# Editing an antibody against a Synchytrium LAMTOR5 protein

The target was late endosomal/lysosomal adaptor and MAPK and MTOR activator 5 from Synchytrium, possibly a single domain of it: MEKDLTSALDALANTPKVKGVIAVDSQGLPLGHRGSAEASASPLFESISSKATKIVSQISNGTGLDVLITVESDMQTLYIQRNTDVTIGIYKASQ

The starting binder was an antibody Fv: VH: QVQLVQSGAELKKPGSSVKVSCKASGYTFTDYDMNWVKQAPGQGLEWIGRINPGNGGTHYNQDFKDKATLTVDKSTNTAYMELSSLRSEDTAVYYCARSKSRTRLDWGQGTLVTVSS VL: DIQMTQSPSTLSASVGDRVTITCKASENIFISLSWYQQKPGKAPKLLIYGAFFRKTGVPSRFSGSGSGTDFTLTISSLQPDDFATYYCGQGLSIVSTFGQGTKVEVK

Computed backbone of the complex, before any changes:
Amino acid sequence: MEKDLTSALDALANTPKVKGVIAVDSQGLPLGHRGSAEASASPLFESISSKATKIVSQISNGTGLDVLITVESDMQTLYIQRNTDVTIGIYKASQ
Amino acid sequence: QVQLVQSGAELKKPGSSVKVSCKASGYTFTDYDMNWVKQAPGQGLEWIGRINPGNGGTHYNQDFKDKATLTVDKSTNTAYMELSSLRSEDTAVYYCARSKSRTRLDWGQGTLVTVSS
Amino acid sequence: DIQMTQSPSTLSASVGDRVTITCKASENIFISLSWYQQKPGKAPKLLIYGAFFRKTGVPSRFSGSGSGTDFTLTISSLQPDDFATYYCGQGLSIVSTFGQGTKVEVK
Repeated sequence: MEKDLTSALDALANTPKVKGVIAVDSQGLPLGHRGSAEASASPLFESISSKATKIVSQISNGTGLDVLITVESDMQTLYIQRNTDVTIGIYKASQ
Repeated sequence: QVQLVQSGAELKKPGSSVKVSCKASGYTFTDYDMNWVKQAPGQGLEWIGRINPGNGGTHYNQDFKDKATLTVDKSTNTAYMELSSLRSEDTAVYYCARSKSRTRLDWGQGTLVTVSS
Repeated sequence: DIQMTQSPSTLSASVGDRVTITCKASENIFISLSWYQQKPGKAPKLLIYGAFFRKTGVPSRFSGSGSGTDFTLTISSLQPDDFATYYCGQGLSIVSTFGQGTKVEVK
């Protein structure tokens, strides 16, 4: 499991225009990060993910939530994707 | 621990309908969506639809919206799929699958539905 | 709908071989991909979720990689128990879709 995550973070970080990646557990603790992502952001990623899940669950027919969150800024787009046990954040240049 | 037990094989004539059951145990039935998947003989997997047992909400594959109806009985922890106006191309194994997330399915044993004249 | 294309459709291999199966999504699904194993007459069994997380109890010879549109399942040293059909499935969309399958058979 840990070697798989390390390899995945390295591969994601080497993707064109990706400036940073971070993986966070269900408690908001950092599992790993690369590039411009900092471990101190871990609680924010978990908080955004859990709050988005809560909102979606109130307006969705379904119960299981594979929520993709996109936050656009002028220089970067932040992608946050939750899979039940892990939240992945990707910092990608807009251009 | 998670167990999905489906009803037995069905042999049906064209034009009839069938209702396949899927009894769940080992988890809180209303906490997770129940999916249905078709596998025709020698073919791959085709998603039919999904139902939320908590609120009855459904999503259907467009190809099955006029073929399949998904329901649940919360009192017996059982999900149902009804197939209407059966034709020979409906011959398949039908699986129920609980989604812990949309990428994490736990599957029942399957129910063979055979449609022949 | 997000289309999932697997290759190869059939693969002949021997015990001990390194086996690689690929899955391509028609649009970016990030890491919302699973791999399932199915043996004749049996239900599919989850191997990998989130593109690279191994389900508890799955042997370490199975690994997943990829993100975005291109994904790979690797069996590092094929065992007799591994002859089966493998499916990828995406979970990003509300409409679930699967690859057409890859049959791994004895050479």

The site spanned the target's N-terminal helix, a loop from N61 to D66, and a strand surface including L68, Q81 and I88. Numbering runs sequentially along each chain, without an antibody numbering scheme. All structures and binding outcomes were computed, and none was measured. Each design was built on the best so far, the incumbent, and compared with it.

## Heavy-chain R102M and light-chain I31T

Heavy-chain R102, in CDR-H3, formed a salt bridge and hydrogen bonds with target D66, while light-chain I31, in CDR-L1, rested against target I88. Predicted binding was stronger, and this design became the incumbent.

The pose shifted. The methionine lay against target L65 and made a backbone hydrogen bond with G64, and the threonine hydrogen-bonded to target Q81 and N83. Either edit, or the new pose, could have supplied the gain.

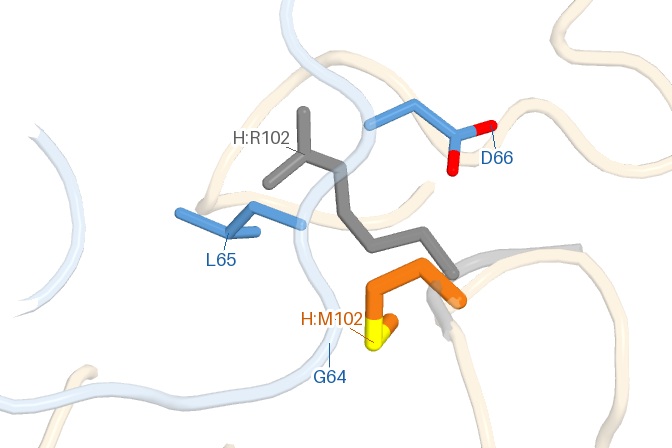
Heavy-chain R102M beside target G64, L65 and D66, with the old side chain gray, the new one orange and target residues blue. In every panel, a dashed line is a polar contact in that particular model; a bond that most other predictions lack is treated as absent in the text.

## Light-chain I29E

Light-chain I29 bonded to target Q81 through its backbone alone. With glutamate there, predicted affinity was far lower, and the complex could not be modelled reliably. The isoleucine may have anchored CDR-L1 from within, a role ill suited to a charged group.

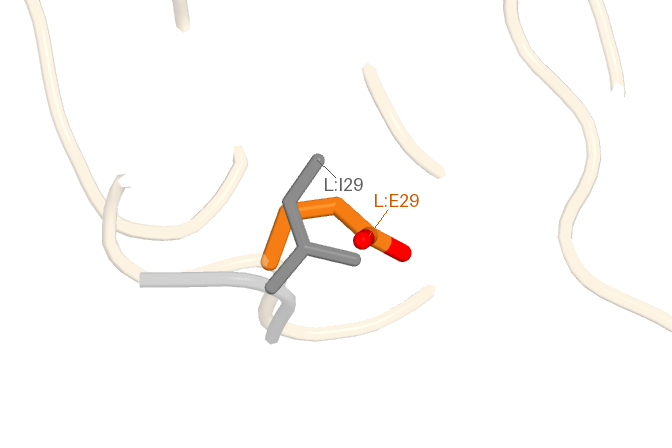
Light-chain I29E, with no target residue near enough to draw.

## Light-chain F53M

In CDR-L2, light-chain F53 nestled among target M1, D4, L5 and I88. The methionine version was a much poorer predicted binder, with no dependable pose. Methionine is also hydrophobic, so the ring's breadth and rigidity probably mattered.

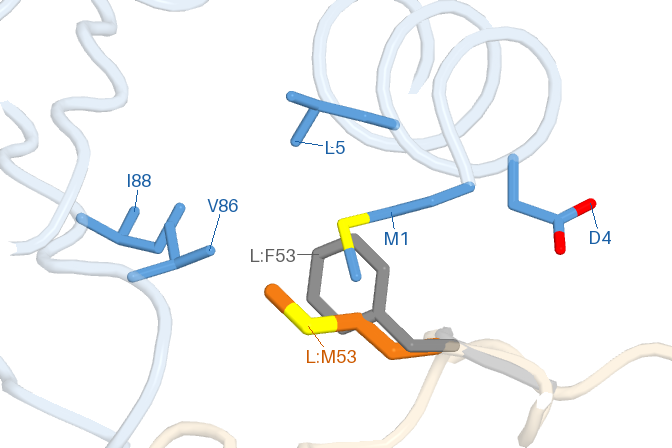
Light-chain F53M with target M1, D4, L5, V86 and I88.

## Light-chain T31N

Light-chain T31 hydrogen-bonded to target Q81 and N83. Asparagine made the modelled interaction much weaker and left the pose uncertain. Polarity alone was apparently insufficient, perhaps because asparagine lacks the branched beta carbon shared by threonine and the original isoleucine.

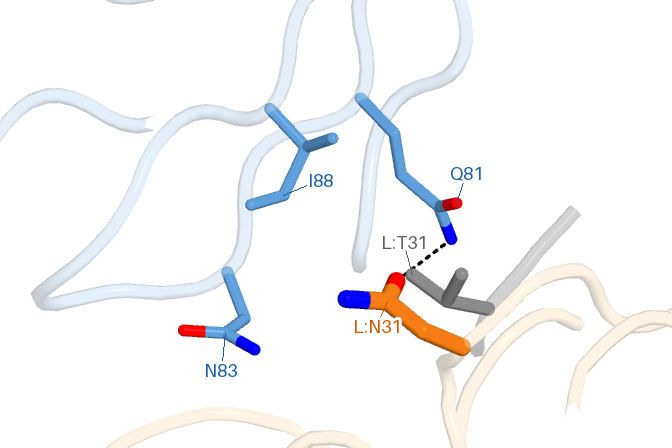
Light-chain T31N near target Q81, N83 and I88.

## Light-chain T31K and L92K

Lysines replaced light-chain T31, the partner of target Q81 and N83, and light-chain L92, which covered target D66, V67 and L68 from CDR-L3. Predicted binding was far weaker, without a trustworthy pose. Long, charged side chains may have fitted this partly hydrophobic surface badly, though either could have been responsible.

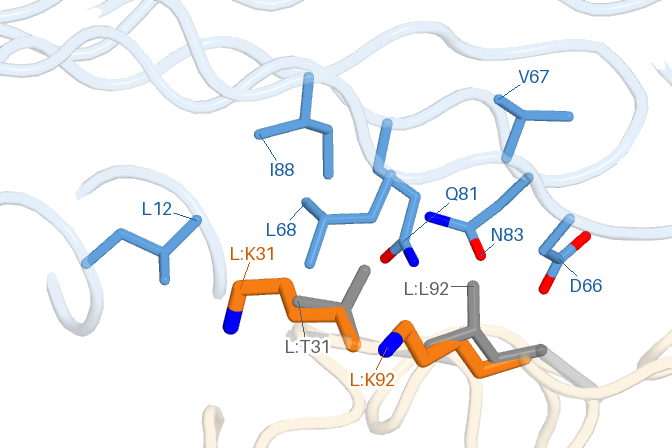
Light-chain T31K and L92K with target D66, L68, Q81 and N83.

## Light-chain S32G and L92K

Light-chain S32 hydrogen-bonded to target D66 and, through its backbone, to Q81, while light-chain L92 lay along target D66 to L68. Predicted affinity was much lower, and no clear arrangement emerged. Glycine removed a hydroxyl and may have loosened the loop, but the lysine, common to this design and the previous one, was also suspect.

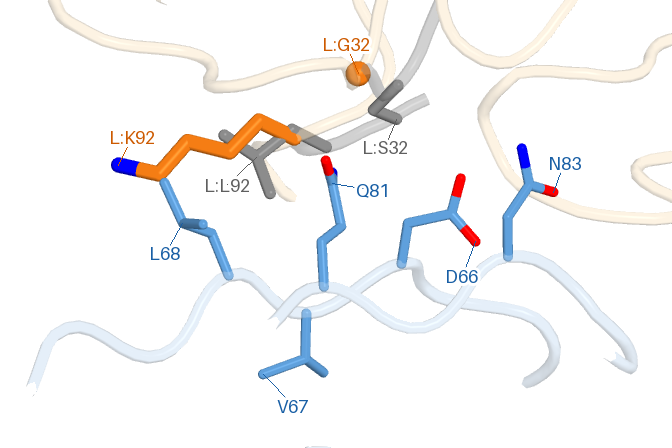
Light-chain S32G and L92K near target D66, V67, L68 and Q81.

## Heavy-chain N55Q and G57F

Heavy-chain N55 and G57, in CDR-H2, only grazed target N61. Enlarging both gave a poorer predicted binder.

The phenylalanine leaned on target N61, but the glutamine found no lasting partner, and heavy-chain N52 lost its hydrogen bond to that residue's backbone. Added bulk may have disturbed the fit around this polar loop.

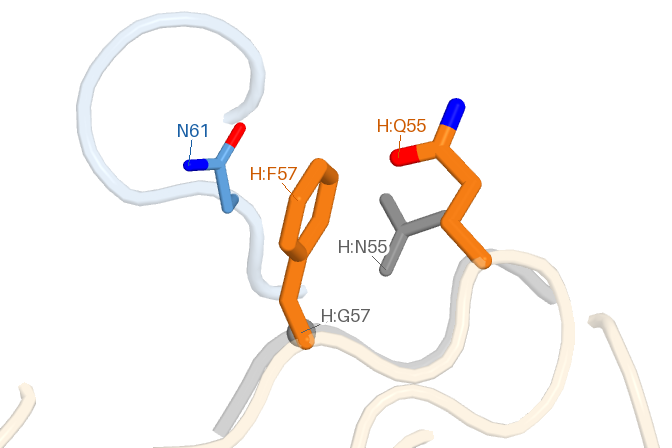
Heavy-chain N55Q and G57F beside target N61.

## Heavy-chain D33A and S101A

Heavy-chain D33, in CDR-H1, sat against target G62 and hydrogen-bonded to T63. Heavy-chain S101 merely brushed target G64, D66 and T84. The modelled interaction got far weaker, and the pose became unreliable. Losing the aspartate's hydrogen bonds was the likelier cause, although the edits were not separated.

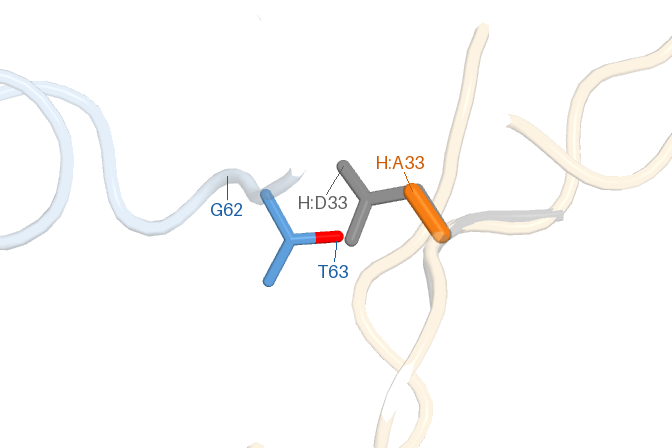
Heavy-chain D33A with target G62 and T63.

## Heavy-chain R50Y and light-chain F30I

Heavy-chain R50 hydrogen-bonded to the backbone of target T63, and light-chain F30 covered target L68, Q81, I88 and I90. This pair yielded much weaker predicted binding and no credible pose. Tyrosine may have missed the arginine's bond, or isoleucine, which branches close to the backbone, may have filled the hydrophobic patch poorly.

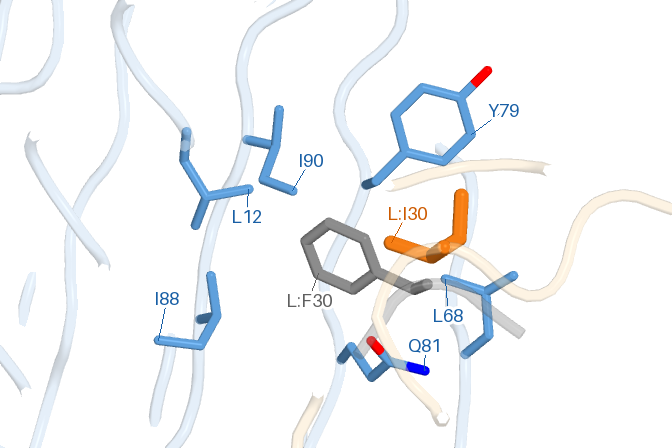
Light-chain F30I among target L68, Y79, Q81, I88 and I90.

## Heavy-chain D31L and light-chain L92Y

Heavy-chain D31 had only a glancing contact with target T63, whereas light-chain L92 sat against target D66, V67 and L68. The result was a far poorer predicted binder whose placement was uncertain. Tyrosine might have crowded the strand, but the heavy-chain edit could also have contributed.

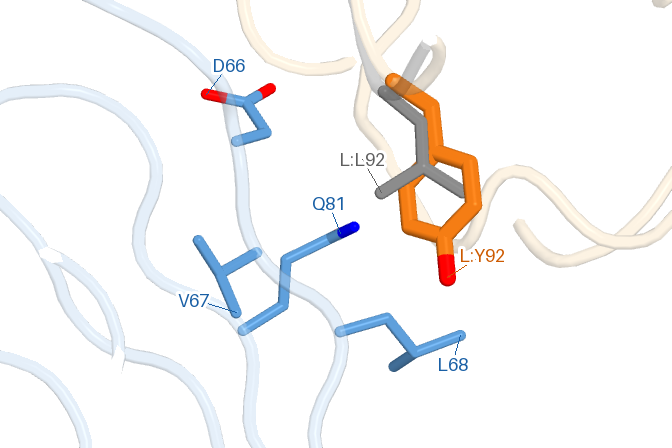
Light-chain L92Y beside target D66, V67, L68 and Q81.

## Light-chain T31L

Leucine replaced light-chain T31, which hydrogen-bonded to target Q81 and N83. Predicted affinity was far lower.

The leucine reached target I88 and kept the backbone bond to Q81, but the side-chain hydrogen bonds vanished. Light-chain I29 also lost target Q81, and light-chain F52 lost target A11 and L12. Despite new contacts elsewhere, a side chain without beta branching seemed to unsettle its neighbours.

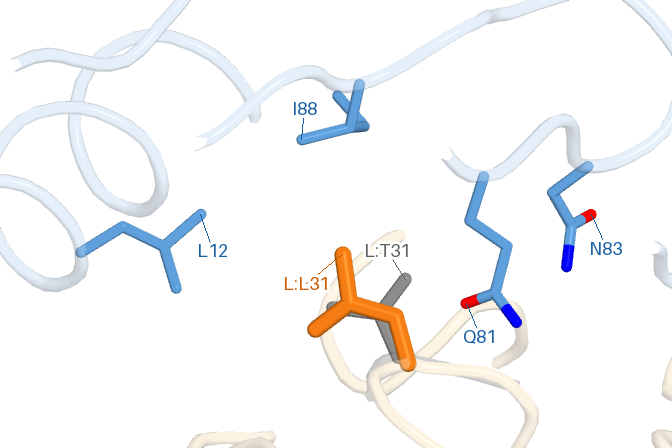
Light-chain T31L with target L12, Q81, N83 and I88.

## Light-chain I94F

Light-chain I94, in CDR-L3, touched target L65. With phenylalanine the modelled interaction got stronger, making this the new incumbent.

The ring kept that contact and extended to target S60, plausibly burying more surface. Elsewhere, heavy-chain R104 gained a hydrogen bond to target T84, while heavy-chain R50 lost its bond to target T63.

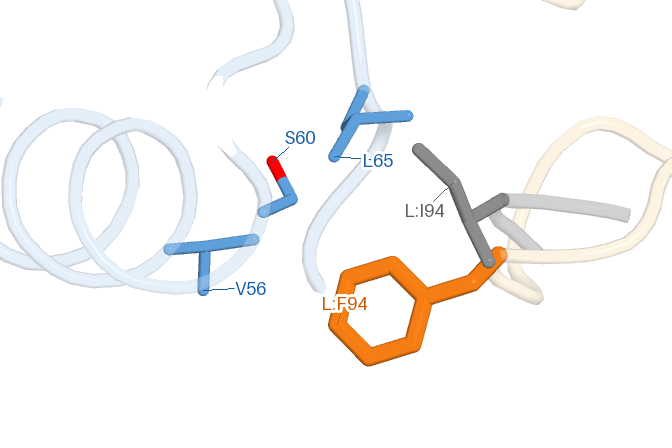
Light-chain I94F near target V56, S60 and L65.

## Heavy-chain M102V and light-chain F52Y

Heavy-chain M102 contacted target G64 and L65, and light-chain F52 rested on target A8 and L12. Predicted binding was weaker.

Valine preserved the methionine's contacts, while tyrosine touched target A8 and A11 but no longer L12. The added hydroxyl may have displaced the ring on this nonpolar helix face, or the shorter valine may have fitted less snugly.

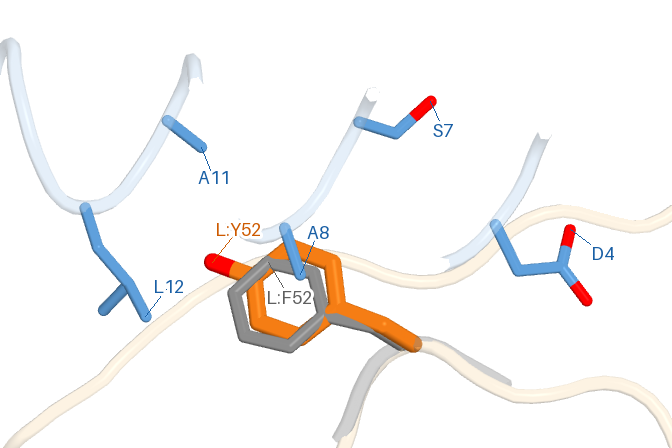
Light-chain F52Y beside target A8, A11 and L12.

## Heavy-chain D33S and N52L

Heavy-chain D33 gripped target G62 and T63, and heavy-chain N52 hydrogen-bonded to the backbone of target N61. The modelled interaction got much weaker, with no convincing pose. Serine is shorter and uncharged, and leucine's side chain cannot hydrogen-bond, so both edits may have eroded the polar hold on this loop.

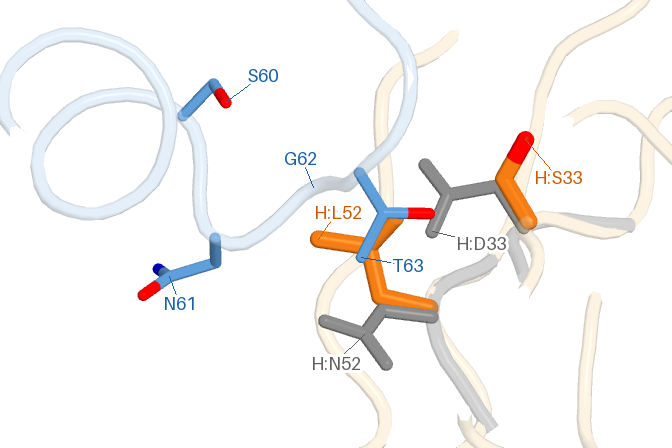
Heavy-chain D33S and N52L with target S60, N61, G62 and T63.

## Light-chain F30L and T31I

Light-chain F30 lay over target L68, Q81, I88 and I90, next to light-chain T31 with its bonds to target Q81 and N83. This design was a better predicted binder and took over as incumbent.

The leucine met target L68, Y79, Q81 and I90. The isoleucine, restoring the starting residue, covered target I88 and kept the backbone bond to Q81. The two may have shared the hydrophobic patch more effectively, though neither could be credited alone. Isoleucine also preserved the beta branch that asparagine, lysine and leucine lacked.

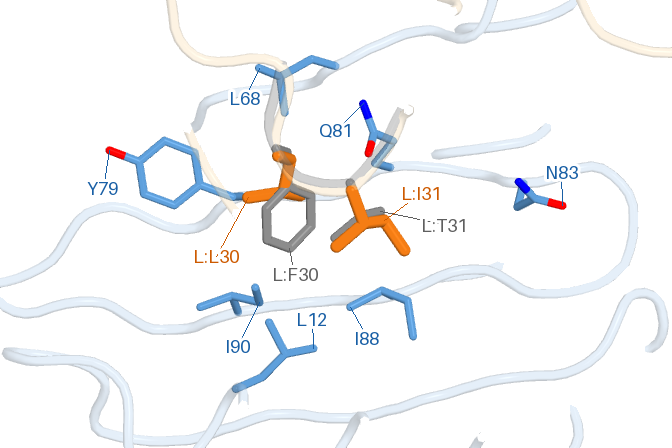
Light-chain F30L and T31I with target L68, Y79, Q81, I88 and I90.

## Heavy-chain S101Y and light-chain F52D

Heavy-chain S101 now hydrogen-bonded to target D66, and light-chain F52 spanned target A8, A11 and L12. Predicted affinity was much lower, and the pose was unresolved. A bulky ring in the serine's place or a charge against the nonpolar helix could each have explained it.

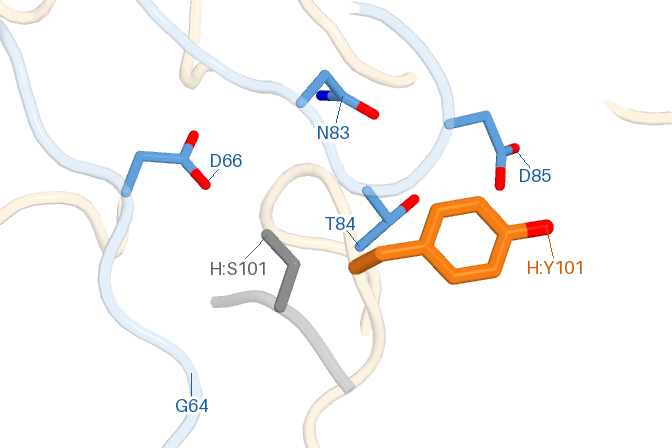
Heavy-chain S101Y near target G64, D66, N83, T84 and D85.

## Heavy-chain S99P and light-chain F53D

Heavy-chain S99 had no consistent target partner, while light-chain F53 lay against target M1, D4, L5 and A8. Predicted binding was far weaker, with no reliable model of the complex. Aspartate removed the ring and probably put like charge near target D4, but proline might also have distorted CDR-H3.

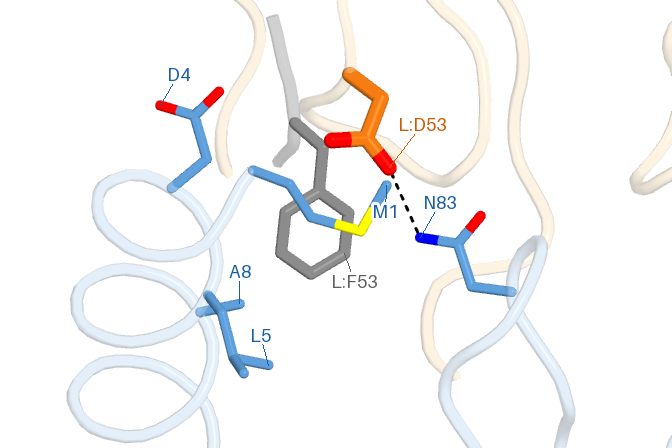
Light-chain F53D with target M1, D4, L5 and A8.

## Light-chain I29S

Light-chain I29 still bonded to target Q81 only through its backbone. Serine gave a poorer predicted binder, and the incumbent stayed.

The bond survived, so the contacts did not explain the loss. As with glutamate, the loop may have missed its hydrophobic support.

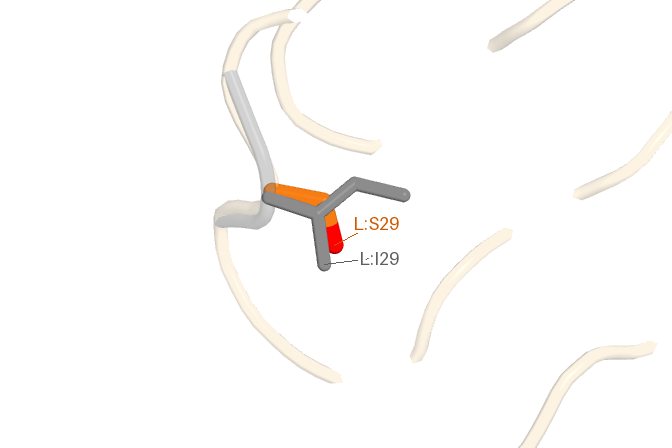
Light-chain I29S, with no target residue within drawing range.

## What this target wants from a binder

The best design overall came from light-chain F30L and T31I: VH: QVQLVQSGAELKKPGSSVKVSCKASGYTFTDYDMNWVKQAPGQGLEWIGRINPGNGGTHYNQDFKDKATLTVDKSTNTAYMELSSLRSEDTAVYYCARSKSMTRLDWGQGTLVTVSS VL: DIQMTQSPSTLSASVGDRVTITCKASENILISLSWYQQKPGKAPKLLIYGAFFRKTGVPSRFSGSGSGTDFTLTISSLQPDDFATYYCGQGLSFVSTFGQGTKVEVK

It differed from the start by heavy-chain R102M and light-chain F30L and I94F. Its predicted binding was far stronger, and its interface was modelled with confidence.

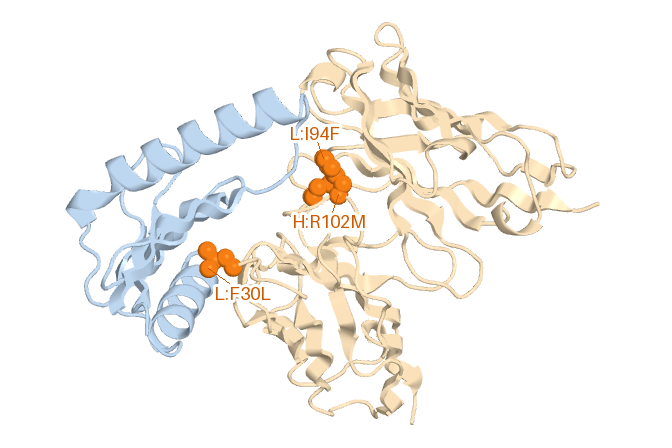
The whole final complex, with the target pale blue, the binder pale orange and side chains that differ from the start as orange spheres.

The predictions favored hydrophobic cover on the target's helix and strands: light-chain F52 and F53 on the helix, and light-chain L30, I31 and L92 over target L68, I88 and I90. Light-chain position 31 did best with a beta-branched residue, and position 29 with isoleucine. Target L65 suited light-chain F94 and heavy-chain M102.

Around these patches, the favored design kept polar partners: heavy-chain D33 for target T63, heavy-chain R50 and N55 for target N61, and heavy-chain S101 and light-chain S32 for target D66. Light-chain R54 and heavy-chain R104 formed salt bridges with target D4 and D85, respectively.

The predictions argued against putting charges on the hydrophobic patches, adding bulk near target N61, or giving up heavy-chain D33, though those warnings came from paired edits. The clearest lessons came from single edits: keep the ring at light-chain 53, the hydrophobic side chain at light-chain 29 and the beta branch at light-chain 31.